Mutations at the interface of a nanobody designed against a nitrile hydratase beta subunit domain-containing protein

The target was a bacterial nitrile hydratase beta subunit domain-containing protein.

Target sequence: MASETARFKPGDRVSVRVGNPPTHYRTPMYVQGKTGRVDALWGAYPNPESLAYGGDGAPRQPLYRVEFAQKDLWGDYQGPESDKLLIDLYQNWLEPGE

Starting nanobody, numbered sequentially along the chain: QVQLVESGGGLVQAGGSLRLSCAASGATEYLIQMTWFRQAPGKEREFVAAVHLLSGDTTYLPSVKGRFTISRDNAKNTVYLQMSSLKPEDTAVYYCGGAFFGFLLISDDYDYWGQGTQVTVSS

Here is the predicted structure of the unmutated complex.
Amino acid sequence: MASETARFKPGDRVSVRVGNPPTHYRTPMYVQGKTGRVDALWGAYPNPESLAYGGDGAPRQPLYRVEFAQKDLWGDYQGPESDKLLIDLYQNWLEPGE
Amino acid sequence: QVQLVESGGGLVQAGGSLRLSCAASGATEYLIQMTWFRQAPGKEREFVAAVHLLSGDTTYLPSVKGRFTISRDNAKNTVYLQMSSLKPEDTAVYYCGGAFFGFLLISDDYDYWGQGTQVTVSS
């Protein structure tokens, strides 16, 4: 199965695309349009959006653990400014960040 | 697609223990995270514990940390929740959720759910 080459590495800043329309395996809305920092690269896995539409998951997408500041995700976040959220995101939802 | 079946619930006295199981079948090689949620009557589903299937990392609701342990058996495509030192406030239907994304803490992020297993802790 063909795989896309990883475009990002730990430490890189990435921005999450804003998706439309919804799919069964869409990127969670609370991270869309947000910028985070790559924490880890897990490898390449079948694309869940391809699988949801009856495809074979090709090309496989690099899967990253991305770190966000929680204050940047929630408009009324009351916790410490340093709180983080780590979430896995497939490369096809990521763009270079600033 | 993925099917999830929970088992192991029951009635237990406070201070007791139970082990819940969630057996996954179907396209299980695409799962990145399996998570336990619970729902008490009149309340929304609450995150309990998750295991990231690629890294093995686990996350727990603070009120159950130290009492509950999530684990997995990849050969059986099964995730377990070992519950100890149970309290009446742990009474709920426990649901297993599966996702193609990791470290998801909100139930709306999951497309695959089991039917649930009842846990009742008597005082």

All structures and changes in binding were computed, and none was measured.

The first design carried lysine in place of His52, methionine in place of Leu104 and leucine in place of Asp109. In the starting nanobody, the initial baseline, His52 and Asp109 hydrogen-bonded to target Asp88 and Tyr30 respectively, and Leu104 touched target Ile87. The mutations were predicted to impair binding. No reliable pose emerged, perhaps because both hydrogen bonds were disturbed.

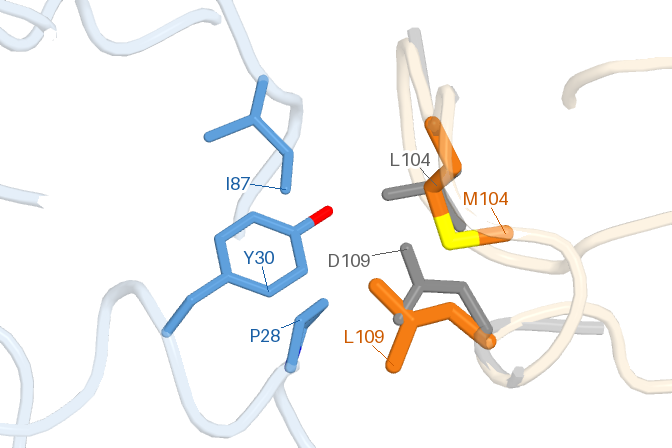
Leu109 and Met104 laid onto the baseline pose near target Pro28, Tyr30 and Ile87, with old side chains gray, new ones orange and target residues blue. In every panel, a dashed line is a polar contact in that particular model; only those that persist from model to model count as bonds in the text.

The second design had phenylalanine in place of Ser55, glutamate in place of Asp57 and tyrosine in place of Phe101. On the target, the original residues met Trp42, Arg65, and the Tyr25 to Pro28 loop plus Tyr90, respectively. It was inferior by the score. Its placement was uncertain, and no single mutation could be blamed.

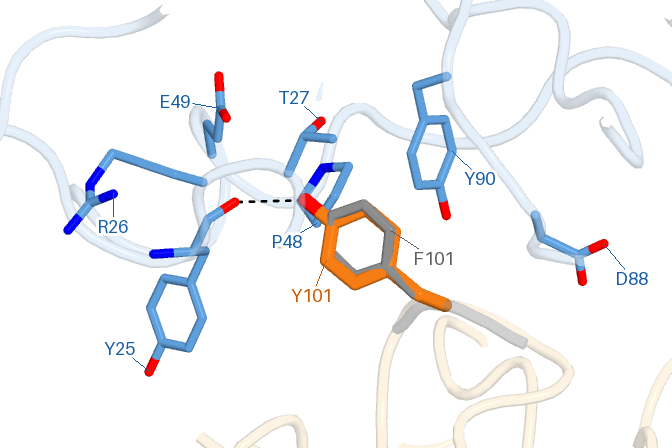
Tyrosine in place of Phe101, near target Tyr25, Arg26 and Tyr90.

Next came phenylalanine in place of binder Tyr30, which lay against target Pro46 and Leu51, and glutamine in place of His52, which contacted target Trp42 and Asp88. The pair was predicted to impair binding. The complex was poorly defined, possibly for want of the histidine ring beside Trp42.

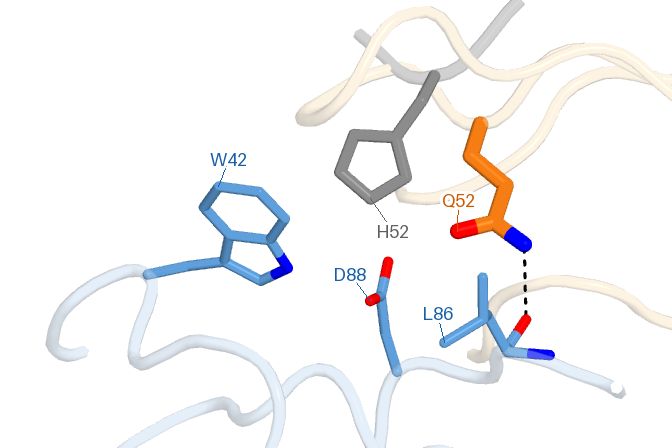
Glutamine in place of His52, near target Trp42 and Asp88.

The fourth design put lysine in place of Phe101 and serine in place of Asp109, both neighbors of target Pro28. It scored as inferior and had no dependable pose. Loss of a flat ring or of the aspartate's bond to target Tyr30 may have contributed.

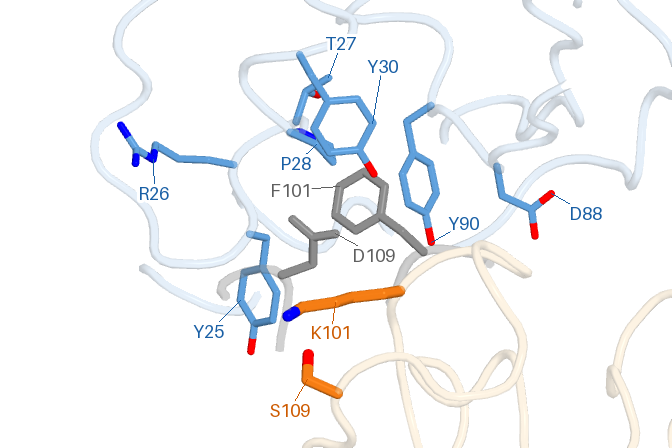
Binder Lys101 and Ser109 near target Tyr25, Pro28 and Tyr30.

Arginine in place of Leu54, which rested on target Trp42 and Tyr45, was combined with tyrosine in place of Asp109, the partner of target Tyr30. Binding was predicted to be impaired. The pose was unresolved, but a charged side chain plausibly suited the two aromatic rings less well than leucine.

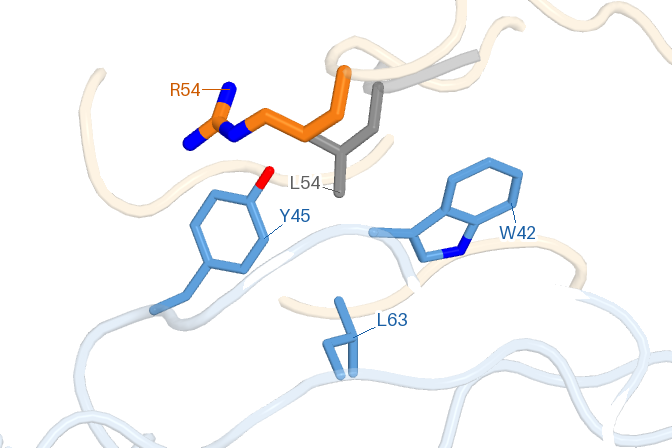
Arginine in place of Leu54, near target Trp42 and Tyr45.

The sixth design had isoleucine in place of Leu54, arginine in place of Ile106 and glutamate in place of Tyr110. Leu54 touched target Trp42 and Tyr45, Ile106 grazed target Tyr30, and Tyr110 had no stable contact. This design was superior by the score and became the baseline. Ile54 kept both aromatic partners, Arg106 reached target Trp74, and Glu110 remained unengaged. Arginine can stack on tryptophan, which may explain the gain, although no mutation was tested alone.

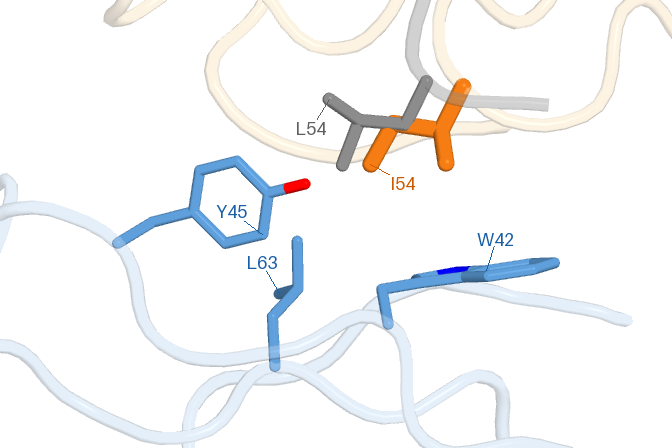
Isoleucine in place of Leu54, near target Trp42 and Tyr45.

The seventh design introduced serine in place of Asp57, tyrosine in place of Phe103 and tyrosine in place of Arg106. Asp57 formed a salt bridge with target Arg65, Phe103 now touched target Pro28 and Ile87, and Arg106 lay on target Trp74. The set was predicted to impair binding. Tyr103 met target Leu86, but Ser57 and Tyr106 held no lasting contacts, suggesting that the salt bridge, the tryptophan contact or both mattered.

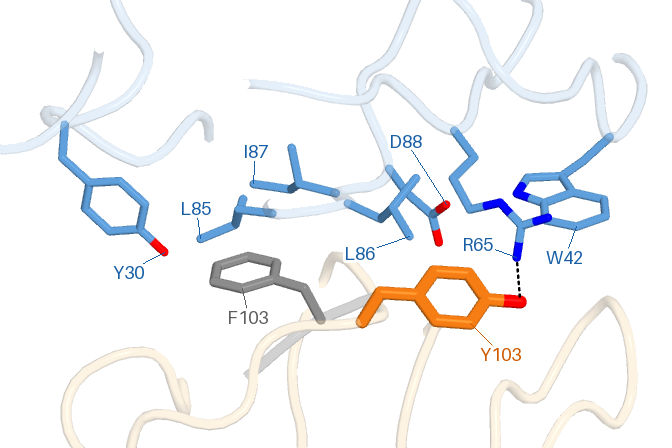
Tyrosine in place of Phe103, near target Leu86 and Ile87.

Histidine in place of Phe101 was paired with glycine in place of Phe103. In the baseline, the first ring touched target Arg26 and the second target Pro28 and Ile87. The mutations were predicted to improve binding, and both were kept. His101 lay against target Asp88, while Gly103 only brushed target Leu85 to Ile87. Elsewhere, binder Glu29 reached target Pro46, and binder Tyr30 gained target Pro48 and a hydrogen bond to the backbone of target Gly57. A less bulky loop may have let the nanobody settle more closely.

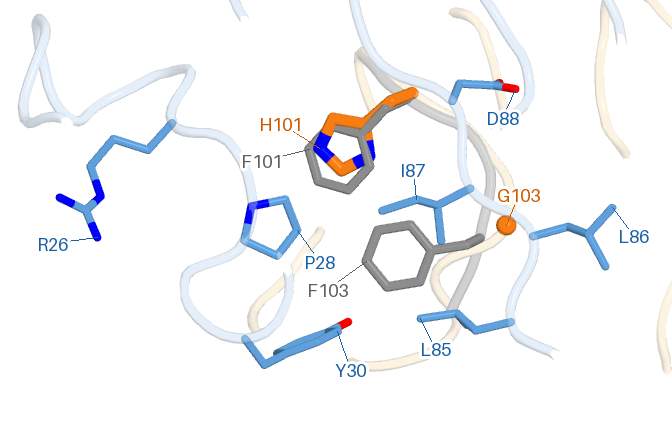
Binder His101 and Gly103 near target Arg26, Ile87 and Asp88.

The ninth design placed arginine in place of both Gly102, whose backbone hydrogen-bonded to target Asp88, and Leu104, which touched target Pro28 and Ile87. It was far inferior by the score and could not be placed reliably. Close backbone pairing probably left little room for a side chain at 102, and the nonpolar neighbors of 104 offered little to a charge.

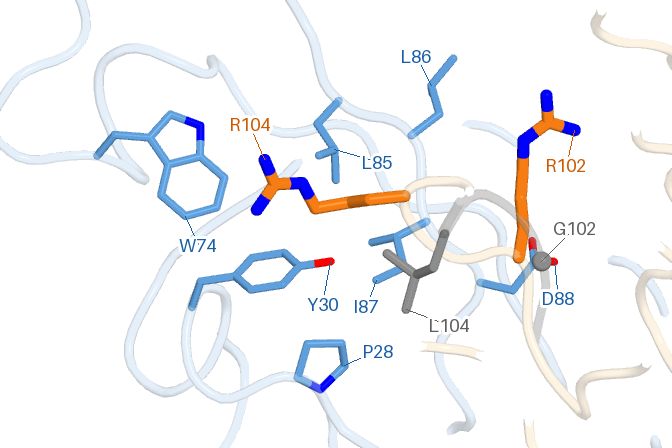
Binder Arg102 and Arg104 near target Pro28, Ile87 and Asp88.

The tenth design carried tryptophan in place of binder Tyr30 and phenylalanine in place of Ile32. The tyrosine engaged target Pro46, Pro48, Leu51 and Gly57, and the isoleucine target Tyr45 and Leu63. Predicted binding was greatly impaired, with no convincing pose. The larger rings may have crowded these sites, and tryptophan lacked the hydroxyl that presumably bonded to Gly57.

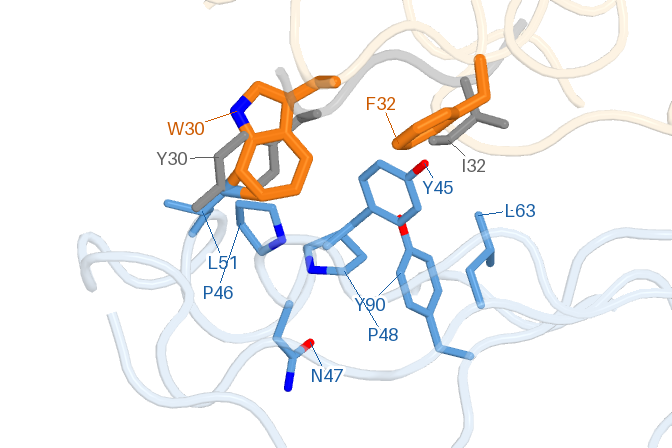
Binder Trp30 and Phe32 near target Pro46, Pro48 and Leu63.

Threonine in place of His52 and valine in place of Ile54 altered two residues resting on target Trp42, of which the histidine also bonded to target Asp88. By the score, this design was far inferior. Its orientation was uncertain, and the shorter side chains may have failed to reach their partners.

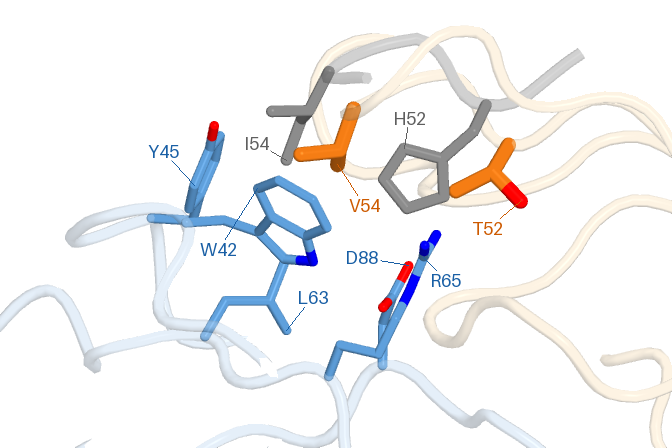
Binder Thr52 and Val54 near target Trp42, Tyr45 and Asp88.

The twelfth design had arginine in place of binder Tyr30, serine in place of Gly102 and glutamine in place of Leu104. On the target, the old residues contacted the patch around Pro48, then Asp88, then Pro28 and Ile87. The combination was predicted to impair binding severely. No well-defined complex resulted, possibly because flexible polar side chains now faced two largely nonpolar surfaces.

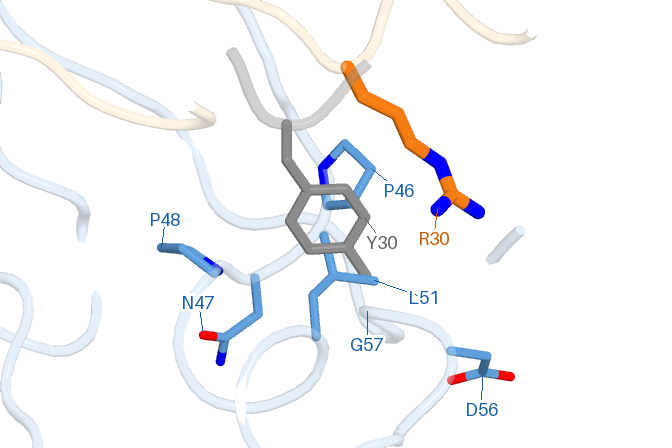
Arginine in place of binder Tyr30, near target Pro46, Pro48 and Leu51.

Isoleucine in place of Gly102 and alanine in place of Leu104 again changed the partners of target Asp88 and Ile87. The design scored as far inferior and lacked a trustworthy pose. Both new residues were nonpolar, so the likelier problem was size, whether too much at 102 or too little at 104.

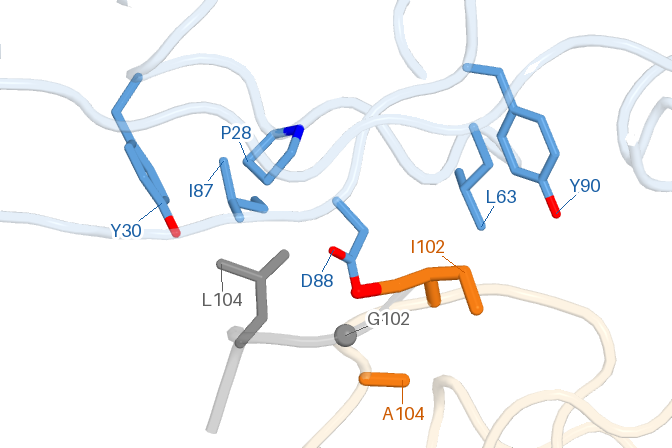
Binder Ile102 and Ala104 near target Pro28, Ile87 and Asp88.

The fourteenth design used tryptophan in place of Ile32, which touched target Tyr45 and Leu63, and tyrosine in place of His52, which met target Trp42 and Asp88. It was inferior by the score. The nanobody sat differently, with Trp32 against target Asp88 and Tyr90, and Tyr52 against target Arg65, Leu86 and Asp88. They hydrogen-bonded to the backbones of Asp88 and Leu86, respectively. The larger rings probably did not fit the earlier arrangement, and their new contacts apparently did not compensate.

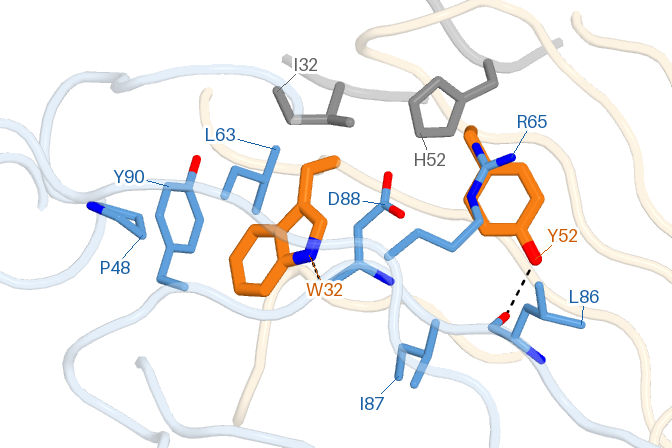
Binder Trp32 and Tyr52 near target Arg65, Leu86, Asp88 and Tyr90.

Tyrosine in place of Gly103 came with isoleucine in place of Arg106. In this baseline, the glycine only skimmed target Leu85 to Ile87, and the arginine target Tyr30. A large impairment of binding was predicted. Tyr103 made only glancing contacts and Ile106 no steady ones. Binder Tyr30 lost target Pro48 and its bond to target Gly57, and Leu104 lost target Pro28. Restored bulk at 103 may have undone the closer seating inferred for the eighth design.

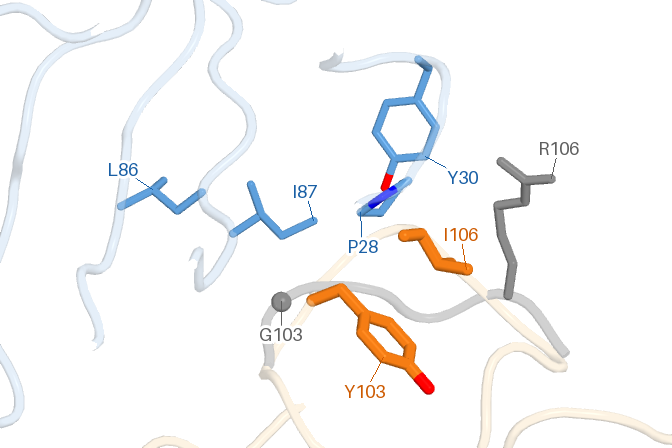
Binder Tyr103 and Ile106 near target Tyr30, Leu86 and Ile87.

The sixteenth design had glutamate in place of Asp57, the salt-bridge partner of target Arg65, and arginine in place of Asp111, which grazed target His24 and Tyr25. It was far superior by the score and became the baseline. Glu57 kept the salt bridge, while Arg111 had no persistent partner. Binder Ala27 gained target Leu51, and binder Tyr30 added packing against target Asn47 and Gly57. Packing was lost between binder Glu29, His101 and Leu104 and target Pro46, Asp88 and Pro28, respectively. The longer acid may have allowed a small adjustment, but the contacts did not explain so large a gain, and Glu57 had also appeared in the inferior second design.

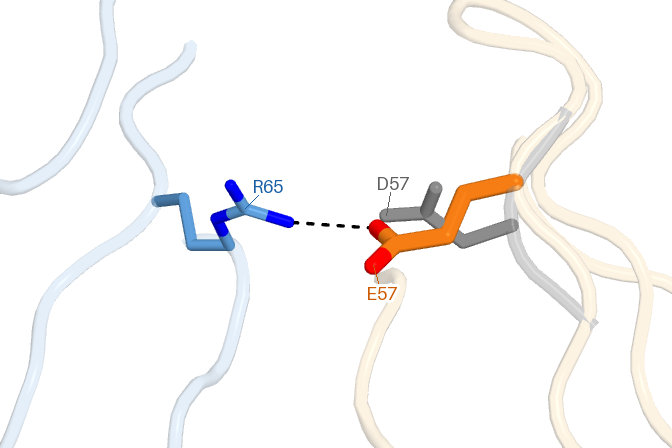
Glutamate in place of Asp57, beside target Arg65.

The seventeenth design carried arginine in place of Ile54, which lay on target Trp42 and Tyr45, and aspartate in place of Gly102, which bonded to target Asp88. These mutations were predicted to impair binding greatly. No reliable pose was found. Aspartate may have crowded and repelled Asp88, and arginine at 54 had now featured in two inferior designs.

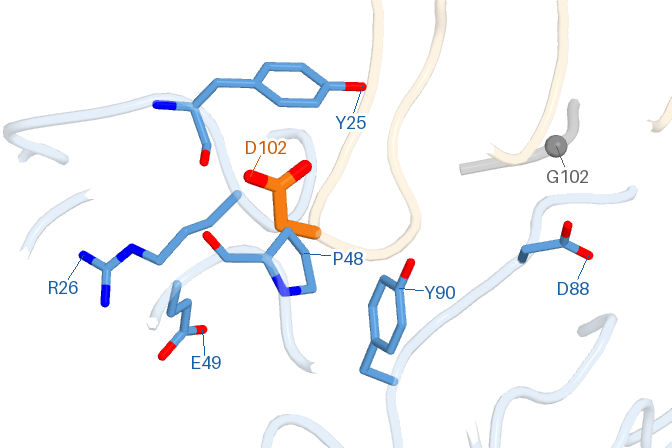
Aspartate in place of Gly102, laid onto the baseline pose near target Arg26, Asp88 and Tyr90.

The sixteenth design was the best overall, far superior to the start by the score and with a confidently predicted interface. It retained Ile54, Glu57, His101, Gly103, Arg106, Glu110 and Arg111.

Final sequence: QVQLVESGGGLVQAGGSLRLSCAASGATEYLIQMTWFRQAPGKEREFVAAVHLISGETTYLPSVKGRFTISRDNAKNTVYLQMSSLKPEDTAVYYCGGAFHGGLLRSDDERYWGQGTQVTVSS

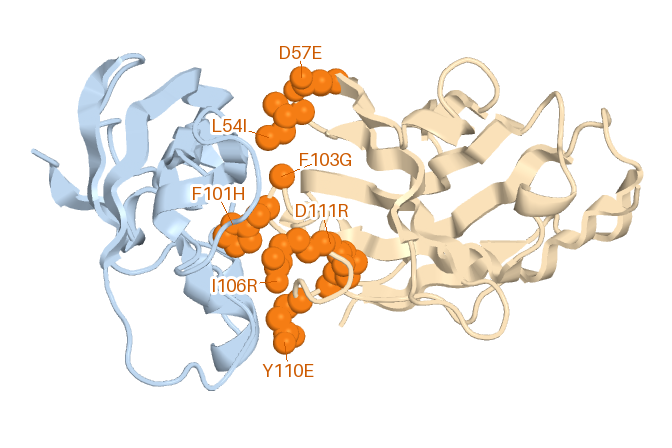
The final complex, with the target pale blue, the binder pale orange and side chains that differ from the start as orange spheres.

The predictions favored a binder whose backbone paired with target Asp88 through glycine at 102, supported by hydrogen bonds from histidines at 52 and 101. Around this center they favored tyrosine at binder position 30 against target Pro46, Pro48 and Leu51, and medium-sized aliphatic residues at 32, 54 and 104 against target Leu63, Trp42 and Ile87. The preferred design also had Phe100 against target Tyr25 and Pro48, glycine at 103, an acid at 57 for target Arg65, arginine at 106 near target Trp74, and aspartate at 109 for target Tyr30. Designs fared worse with a side chain at 102, large rings at 32 or 103, arginine at 54, or replacements of binder Tyr30, His52, Leu104 or Asp109. Because mutations always came in groups, each single-position preference remained an inference.